Researcher: A tyrosine stands out on one helix of this target, a 4Fe-4S ferredoxin-type domain-containing protein. How does our antibody Fv meet it?

The target sequence is: MTKIKHFRDKCIGCAYCVEIAPEFWKMNMEDGRCDLVGSARNRSWFELEIFQDEVERNRKVAAICPGKCIRIETK

The starting Fv is: VH: QVQLVQSGAEVKKPGASVKVSCKAFGYTFTDDAIHWVRQAPGQGLEWVGWILPILDLKRYAQKFQGRVTMTRDTSISTAYMELSRLRSDDTAVYYCARSRFEDFHGFDSWGQGTMVTVSS VL: DIQMTQSPSSVSASVGDRVTIACQASQYISDILNWYQQRPGKAPQLLIYKASTLQSGVPSRFSGSGSGTDFTLTINSLQPEDFATYYCQQLFVSLATFGGGTKLEIK

Predicted complex (target, then binder):
């Protein structure tokens, strides 16, 4: 299955993630980092399983992320 | 040496549209956001929005939502801002400015400004 | 929208003076606060970013401080070329707002 993994502590708050995929990402105004909506915490990573038709736009998010804090993993 | 060169002054009537260009030199155009900022005569700075050229990604200030369109042509390293349904209070100097990816978006290079005058 | 309140709106000072300009955000913006200088008829120029980091080429008499909501630009030993208008600007989550500006006049 395909998973988004977000290392939130490295997020710098550019908000590009929200502009690309607003249904998955929202900005947290308390600290200026983005949240992966519906994710489960696994240590320092926030993880969300996604469907195949959701992969491409989140791959764009991962590629543009200035903090390099977003990974797309398929198992 | 980073340089942003804008198109020349424009005079428009109310209800018209204006499209201002901003040509970038001296850096990789696609990597950094271009912001648009305006300044009415004798007034302060007002943010209009940004475009990130690599993905044509953009965000507009709410005040301009529905009236502004930001575009780019990566083949000529040029960003554009189009403002429609012009009113007299849109009279301002319009600046483009670069925000470097790594400097938490400080606007470190500015165009020379484009005066847009809206009068009947 | 995050509002930026800048004070004073104008100040008159002499060469050699120390001038302090304040900027307050309507909500938390971390240290994502920039300062610009604008001379008459010219585009703004970046002085300081991330509240306290001097832009390359900016004289050391300029300094910035603050975090959260309250920020300060200080000019130590004012020079004749420093008369200009100064703007603070937040860029928290890539949504920009400028302060109203402070016009610095040389006596």
């Amino acid at each position: 299955m395909t998973k988004i993994k977000h290392f939130r502590d490295k997020c710098i708050g550019c908000a590009y993630c929200v502009e690309i995929a607003p249904e998955f990402w929202k900005m947290n105004m308390e600290d200026g980092r983005c949240d992966l909506v519906g994710s489960a915490r696994n240590r320092s990573w926030f993880e969300l399983e996604i469907f195949q038709d959701e992969v491409e736009r989140n791959r764009k998010v991962a590629a543009i992320c200035p903090g390099k804090c977003i990974r797309i993993e398929t198992k | 040496q980073v340089q942003l060169v804008q198109s020349g002054a424009e005079v428009k009537k109310p209800g018209a549209s204006v499209k201002v260009s901003c040509k970038a030199f001296g850096y990789t155009f696609t990597d950094d956001a271009i912001h648009w900022v305006r300044q009415a005569p004798g007034q302060g700075l007002e943010w209009v929005g940004w475009i990130l050229p690599i993905l044509d990604l953009k965000r507009y200030a709410q005040k301009f939502q529905g009236r502004v369109t930001m575009t780019r042509d990566t083949s000529i390293s040029t960003a554009y801002m189009e403002l429609s349904r012009l009113r007299s209070d849109d009279t301002a100097v319009y600046y483009c400015a670069r925000s470097r990816f790594e400097d938490f978006h400080g606007f470190d290079s500015w165009g020379q400004g484009t005066m847009v005058t809206v009068s009947s | 929208d995050i509002q930026m309140t800048q004070s004073p709106s104008s100040v008159s000072a002499s060469v050699g003076d120390r001038v302090t300009i304040a900027c307050q955000a309507s909500q938390y913006i971390s240290d994502i606060l920039n300062w610009y200088q604008q001379r008459p008829g010219k585009a703004p120029q970046l002085l300081i970013y991330k509240a306290s980091t001097l832009q390359s080429g900016v004289p050391s008499r300029f300094s910035g401080s603050g975090s959260g909501t309250d920020f300060t630009l200080t000019i130590n030993s004012l020079q004749p070329e420093d008369f200009a208008t100064y703007y603070c600007q937040q860029l928290f989550v890539s949504l920009a707002t400028f302060g109203g500006g402070t016009k610095l006049e040389i006596k």

Modeller: All structures and binding effects here are computed, not measured. Numbering is sequential along each chain, without an antibody scheme. Heavy-chain Trp50, Leu52 and Leu57 in CDR-H2 surround that residue, target Tyr16. CDR-H3 reaches target Ile12 and Pro66, while the light chain covers the target stretch from Met27 to Gly32.

Researcher: What does light-chain Phe92Tyr do in CDR-L3?

Modeller: It is predicted to bind far worse than the start. Phenylalanine lies against target Met29, Asp31 and Gly32. The tyrosine variant has no reliable modelled pose, so a poor fit for its hydroxyl is only a guess.

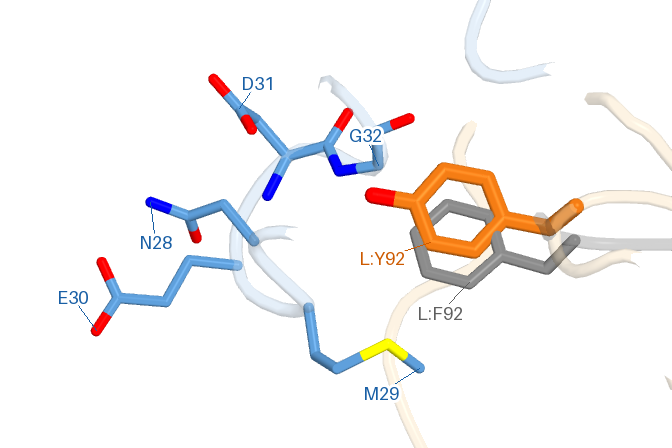
Light-chain Phe92Tyr laid onto the earlier pose, with the old side chain gray, the new one orange and target Asn28 to Gly32 blue. Throughout, dashed lines are the polar contacts of just the one model drawn; the description keeps to bonds found in a majority of the models.

Researcher: And light-chain Val93Gly next door?

Modeller: Predicted affinity is far lower. Valine touches target Met27, Met29 and Gly32. Removing its side chain plausibly costs hydrophobic contact, though this variant cannot be placed with confidence either.

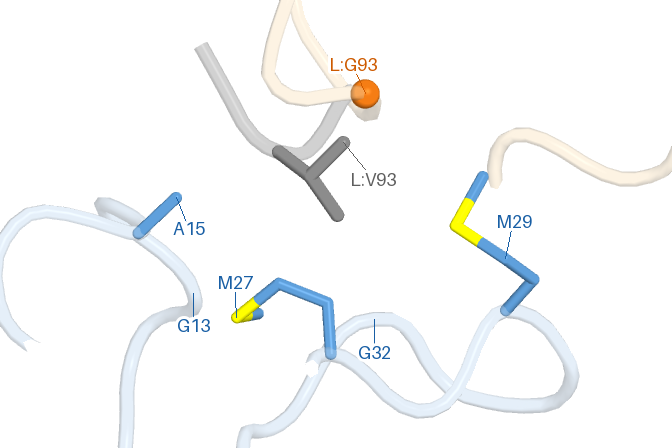
Light-chain Val93Gly laid onto the earlier pose, near target Met27, Met29 and Gly32.

Researcher: What about heavy-chain Phe101His in CDR-H3?

Modeller: It ranks better and becomes the running best. Phenylalanine rests only on target Pro66. Histidine keeps that contact, reaches target Tyr16 and Ile64, and hydrogen-bonds to the Ile64 backbone. A ring with polar nitrogens probably suits this mix of nonpolar surface and exposed backbone.

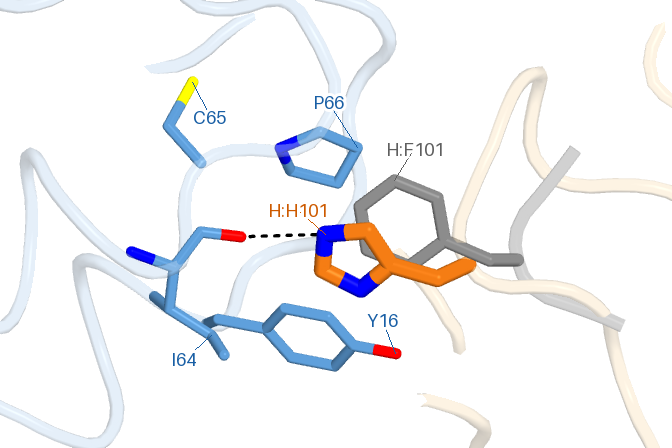
Heavy-chain Phe101His with target Tyr16, Ile64, Cys65 and Pro66.

Researcher: With that histidine kept, how does light-chain Val93Gly fare?

Modeller: It is expected to be a weaker binder. Where valine sits against target Met27, Met29 and Gly32, glycine only grazes the methionines and target Gly13 and Ala15. This background seems to need the valine's packing.

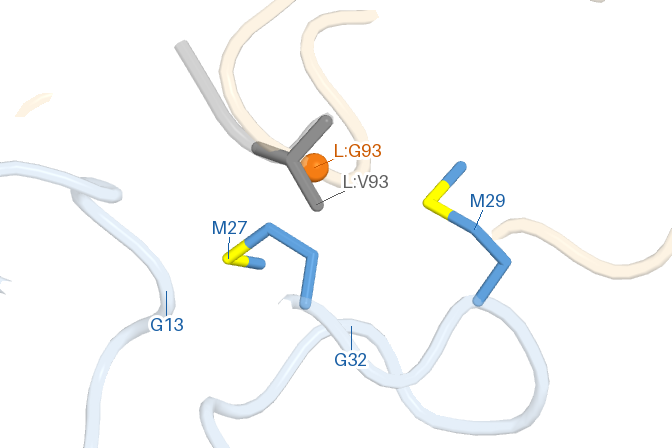
Light-chain Val93Gly with target Gly13, Met27, Met29 and Gly32.

Researcher: And light-chain Phe92Asn?

Modeller: That ranks far worse. A small amide presumably cannot replace the ring against the target's Met29 loop, but there is no trustworthy pose to confirm it.

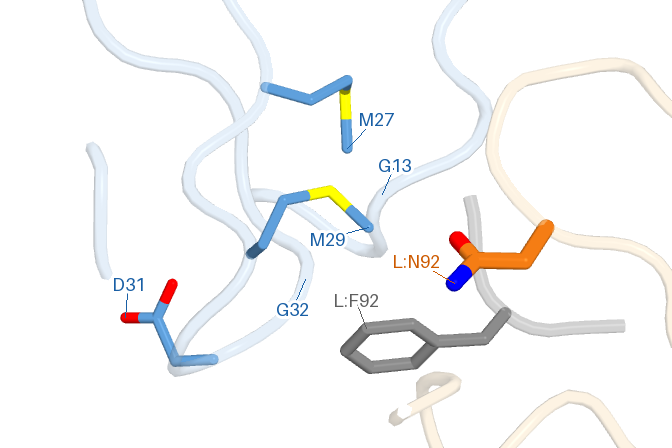
Light-chain Phe92Asn near target Met29, Asp31 and Gly32.

Researcher: What happens with heavy-chain Gly106Tyr in CDR-H3?

Modeller: Predicted affinity is higher, and the swap joins the running best. Neither residue makes lasting contact with the target, but neighbouring heavy-chain His105 now nestles against target Ile12 and hydrogen-bonds to its backbone. Replacing a flexible glycine may steady the loop in a useful shape.

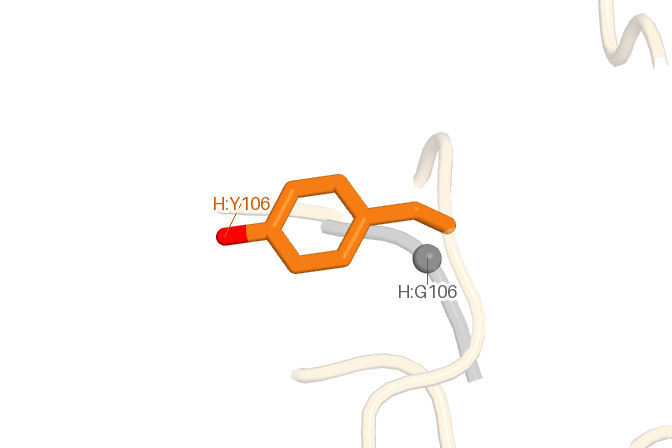
Heavy-chain Gly106Tyr, with no target residue close enough to draw.

Researcher: And light-chain Val93Gly on top of both heavy-chain swaps?

Modeller: The predicted effect is about neutral, and valine stays. Glycine again gives up close packing, merely brushing target Gly13, Met27 and Met29. Perhaps the added CDR-H3 contacts make that loss matter less.

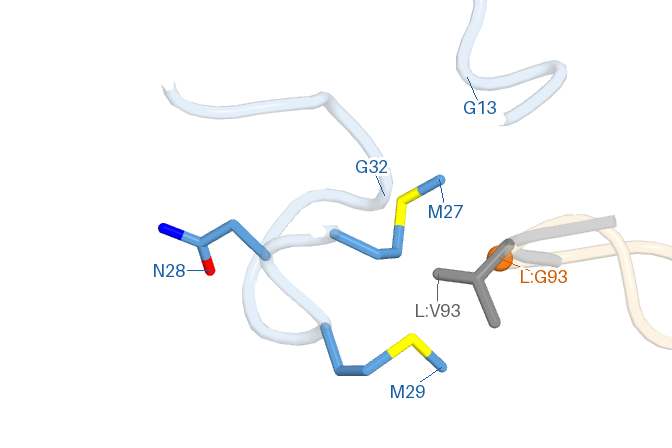
Light-chain Val93Gly beside target Met27, Asn28 and Met29.

Researcher: How about light-chain Phe92Ser?

Modeller: It is predicted to bind much worse. Serine holds none of the ring's contacts. Light-chain Val93 also loses target Gly32, heavy-chain His105 loses its packing against target Ile12, and heavy-chain Phe104 trades target Tyr16 for Gly13. The ring may help seat both chains.

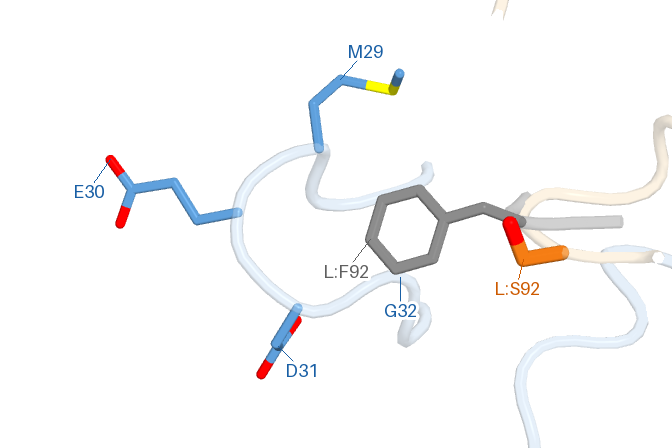
Light-chain Phe92Ser with target Met29 to Gly32.

Researcher: What does light-chain Val93Arg do?

Modeller: It ranks worse. Arginine keeps valine's partners and adds a hydrogen bond to the target Met29 backbone, but light-chain Phe92 loses its contact with that methionine. Disturbing the neighbour may cost more than the bond returns.

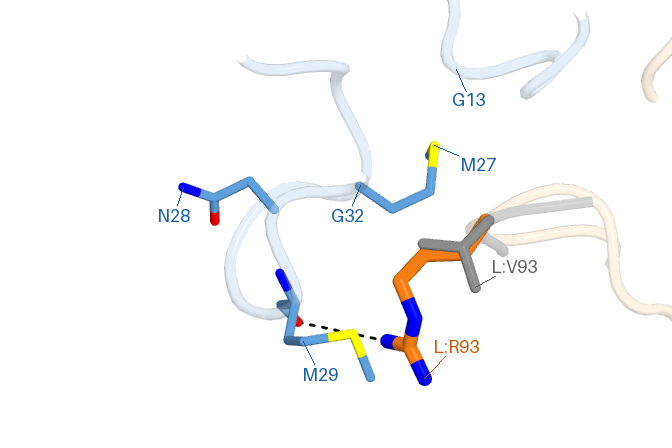
Light-chain Val93Arg with target Met27, Met29 and Gly32.

Researcher: And light-chain Phe92Lys?

Modeller: Predicted affinity is much lower. Lysine still meets target Asp31 and Gly32 and hydrogen-bonds to the backbone of Met29 and Glu30, but the ring's packing against Met29 is gone. Polar bonds seem a poor substitute, even beside acidic residues.

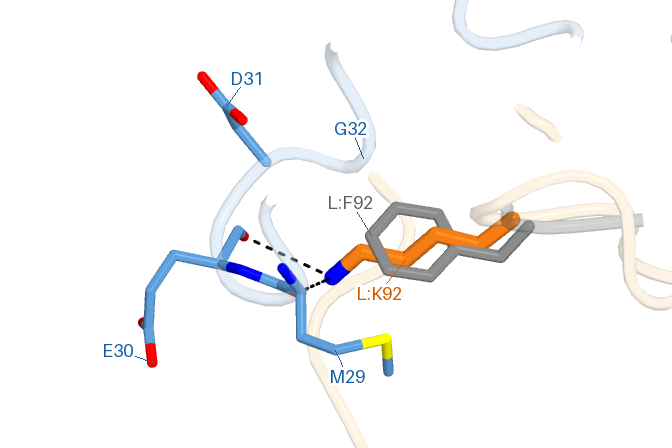
Light-chain Phe92Lys with target Met29, Glu30, Asp31 and Gly32.

Researcher: What about heavy-chain Ala33Pro in CDR-H1?

Modeller: This variant is expected to be a stronger binder and becomes the running best. Alanine and proline both just skim target Tyr16, so contacts do not explain it. Proline restricts the backbone and might preshape the loop.

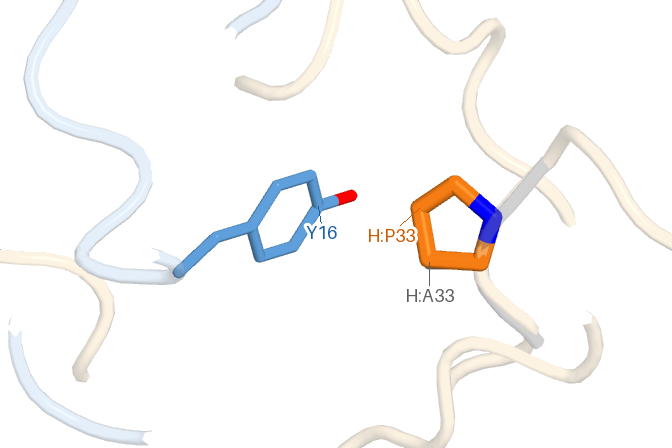
Heavy-chain Ala33Pro beside target Tyr16.

Researcher: With proline carried forward, what does light-chain Val93Glu do?

Modeller: The predicted effect is strongly negative. Valine here touches target Met27 and Met29, whereas glutamate keeps only Met29. Its charge is probably unwelcome beside methionines and near target Glu30 and Asp31.

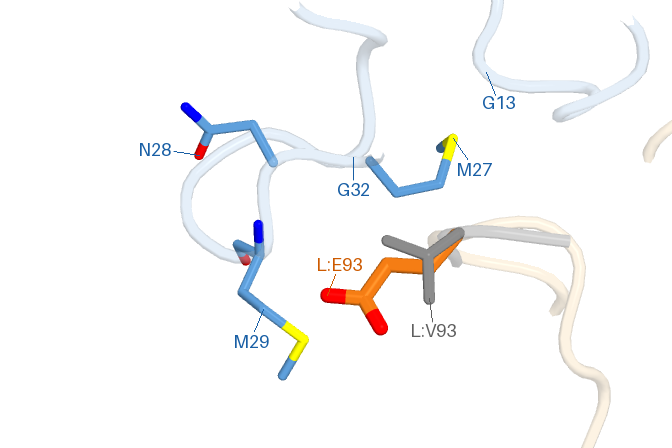
Light-chain Val93Glu with target Met27, Met29 and Gly32.

Researcher: And light-chain Gln27Tyr in CDR-L1?

Modeller: It ranks about the same, so glutamine stays. Glutamine hardly reaches target Met29, while tyrosine lies against it and bonds to its backbone. The contacts do not explain why this brings no gain.

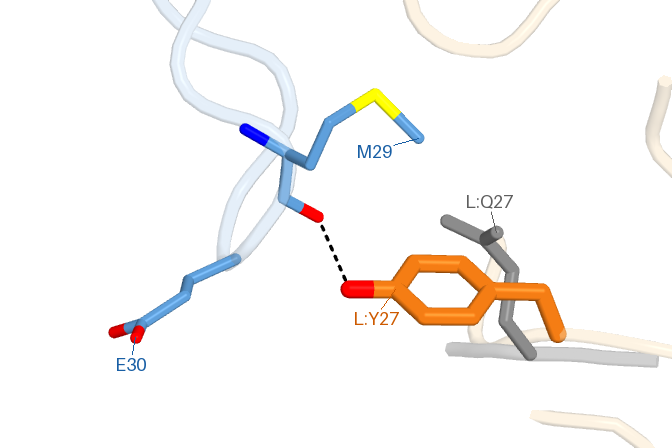
Light-chain Gln27Tyr with target Met29 and Glu30.

Researcher: How does light-chain Phe92Val fare?

Modeller: It is expected to be a far weaker binder. Valine loses target Met29 and Asp31 and scarcely reaches Gly32, while heavy-chain Trp50 loses target Glu19. Being hydrophobic is apparently not enough without the ring's reach.

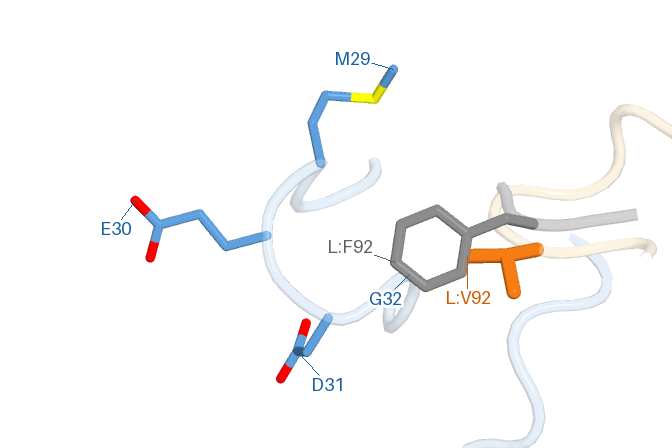
Light-chain Phe92Val with target Met29 to Gly32.

Researcher: What about light-chain Tyr28Phe in CDR-L1?

Modeller: Predicted affinity is essentially unchanged, and tyrosine is kept. Tyrosine leans on target Glu30, while phenylalanine only brushes Glu30 and Asp31. That suggests the hydroxyl and the closer contact contribute little.

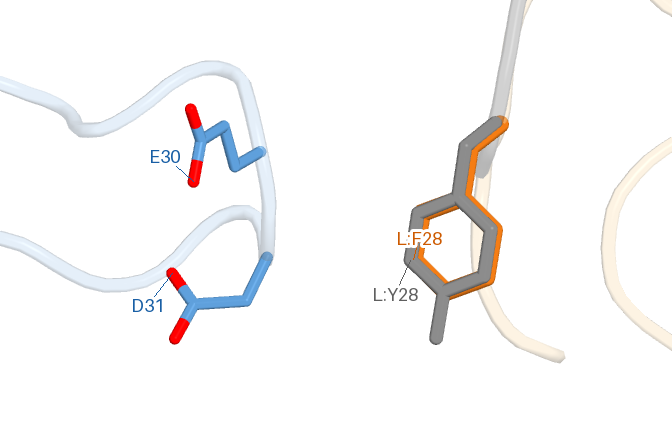
Light-chain Tyr28Phe with target Glu30 and Asp31.

Researcher: And heavy-chain Leu52Ile in CDR-H2?

Modeller: It ranks far worse. Leucine bridges target Tyr16 and Ile64, but isoleucine holds only Tyr16. Packing also lapses between heavy-chain His105 and target Ile12, and between light-chain Ser94 and target Cys14. Branching nearer the backbone probably spoils a close fit.

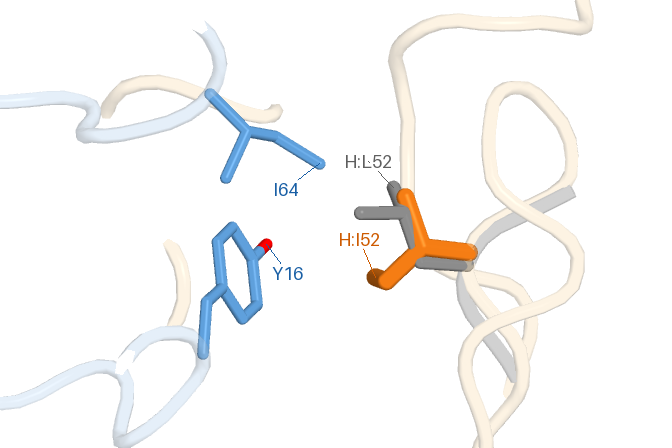
Heavy-chain Leu52Ile with target Tyr16 and Ile64.

Researcher: What does heavy-chain Leu57Phe do in the same loop?

Modeller: It is predicted to bind far worse. Leucine fits against target Tyr16, Glu19 and Ile20 along the helix, and phenylalanine retains only Ile20. Light-chain Ser94 loses its hydrogen bond and packing with target Cys14, and heavy-chain His105 its packing with target Ile12. The bulkier ring may shift the whole Fv.

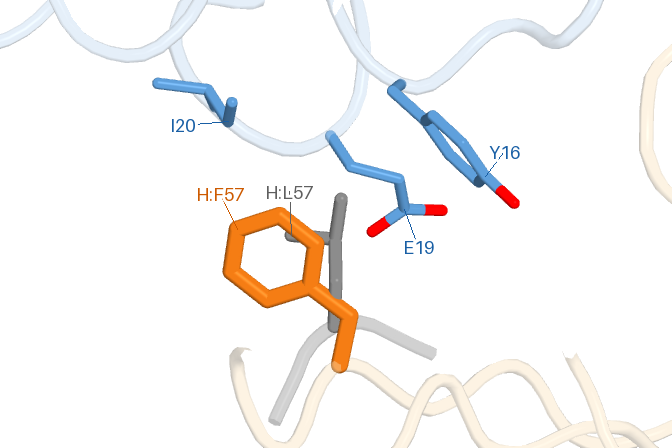
Heavy-chain Leu57Phe with target Tyr16, Glu19 and Ile20.

Researcher: And light-chain Val93Trp?

Modeller: The predicted effect is negative. Tryptophan keeps target Met29 and bonds to its backbone, but loses valine's contact with Met27. It may be too large to settle against both methionines.

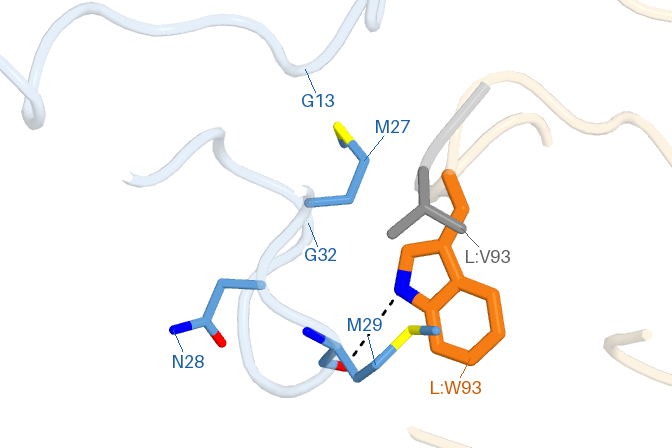
Light-chain Val93Trp with target Met27, Met29 and Gly32.

Researcher: Which design is best overall?

Modeller: The one carrying heavy-chain Ala33Pro/Phe101His/Gly106Tyr, with the light chain unchanged. It ranks far better than the start, and its interface is predicted with confidence.

Its sequence is: VH: QVQLVQSGAEVKKPGASVKVSCKAFGYTFTDDPIHWVRQAPGQGLEWVGWILPILDLKRYAQKFQGRVTMTRDTSISTAYMELSRLRSDDTAVYYCARSRHEDFHYFDSWGQGTMVTVSS VL: DIQMTQSPSSVSASVGDRVTIACQASQYISDILNWYQQRPGKAPQLLIYKASTLQSGVPSRFSGSGSGTDFTLTINSLQPEDFATYYCQQLFVSLATFGGGTKLEIK

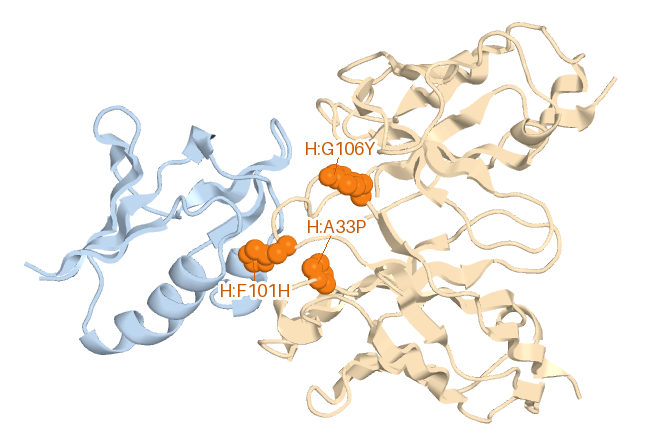
The whole final complex, with the target pale blue, the binder pale orange and the side chains that differ from the start as orange spheres.

Researcher: So what does this target want from a binder?

Modeller: Around target Tyr16 and Ile64, the predictions favor closely fitted hydrophobic side chains, particularly heavy-chain Leu52 and Leu57. Heavy-chain Trp50, Leu55 and Phe104 add packing, and heavy-chain Arg59 forms a salt bridge with target Glu19, though no variant tests those four.

The favored design also hydrogen-bonds to the target backbone, through heavy-chain His101 to Ile64, heavy-chain His105 to Ile12 and light-chain Ser94 to Cys14. Heavy-chain Pro33 and Tyr106 seem to help indirectly, perhaps by shaping their loops.

At the target's Met29 loop, the predictions favor phenylalanine at light-chain 92 over every alternative tried, and a compact, uncharged residue at light-chain 93, most dependably valine. Light-chain 27 and 28 look more tolerant. The predictions argue against charge or bulk at light-chain 93, reshaping the two fitted leucines, and giving up packing to gain a hydrogen bond.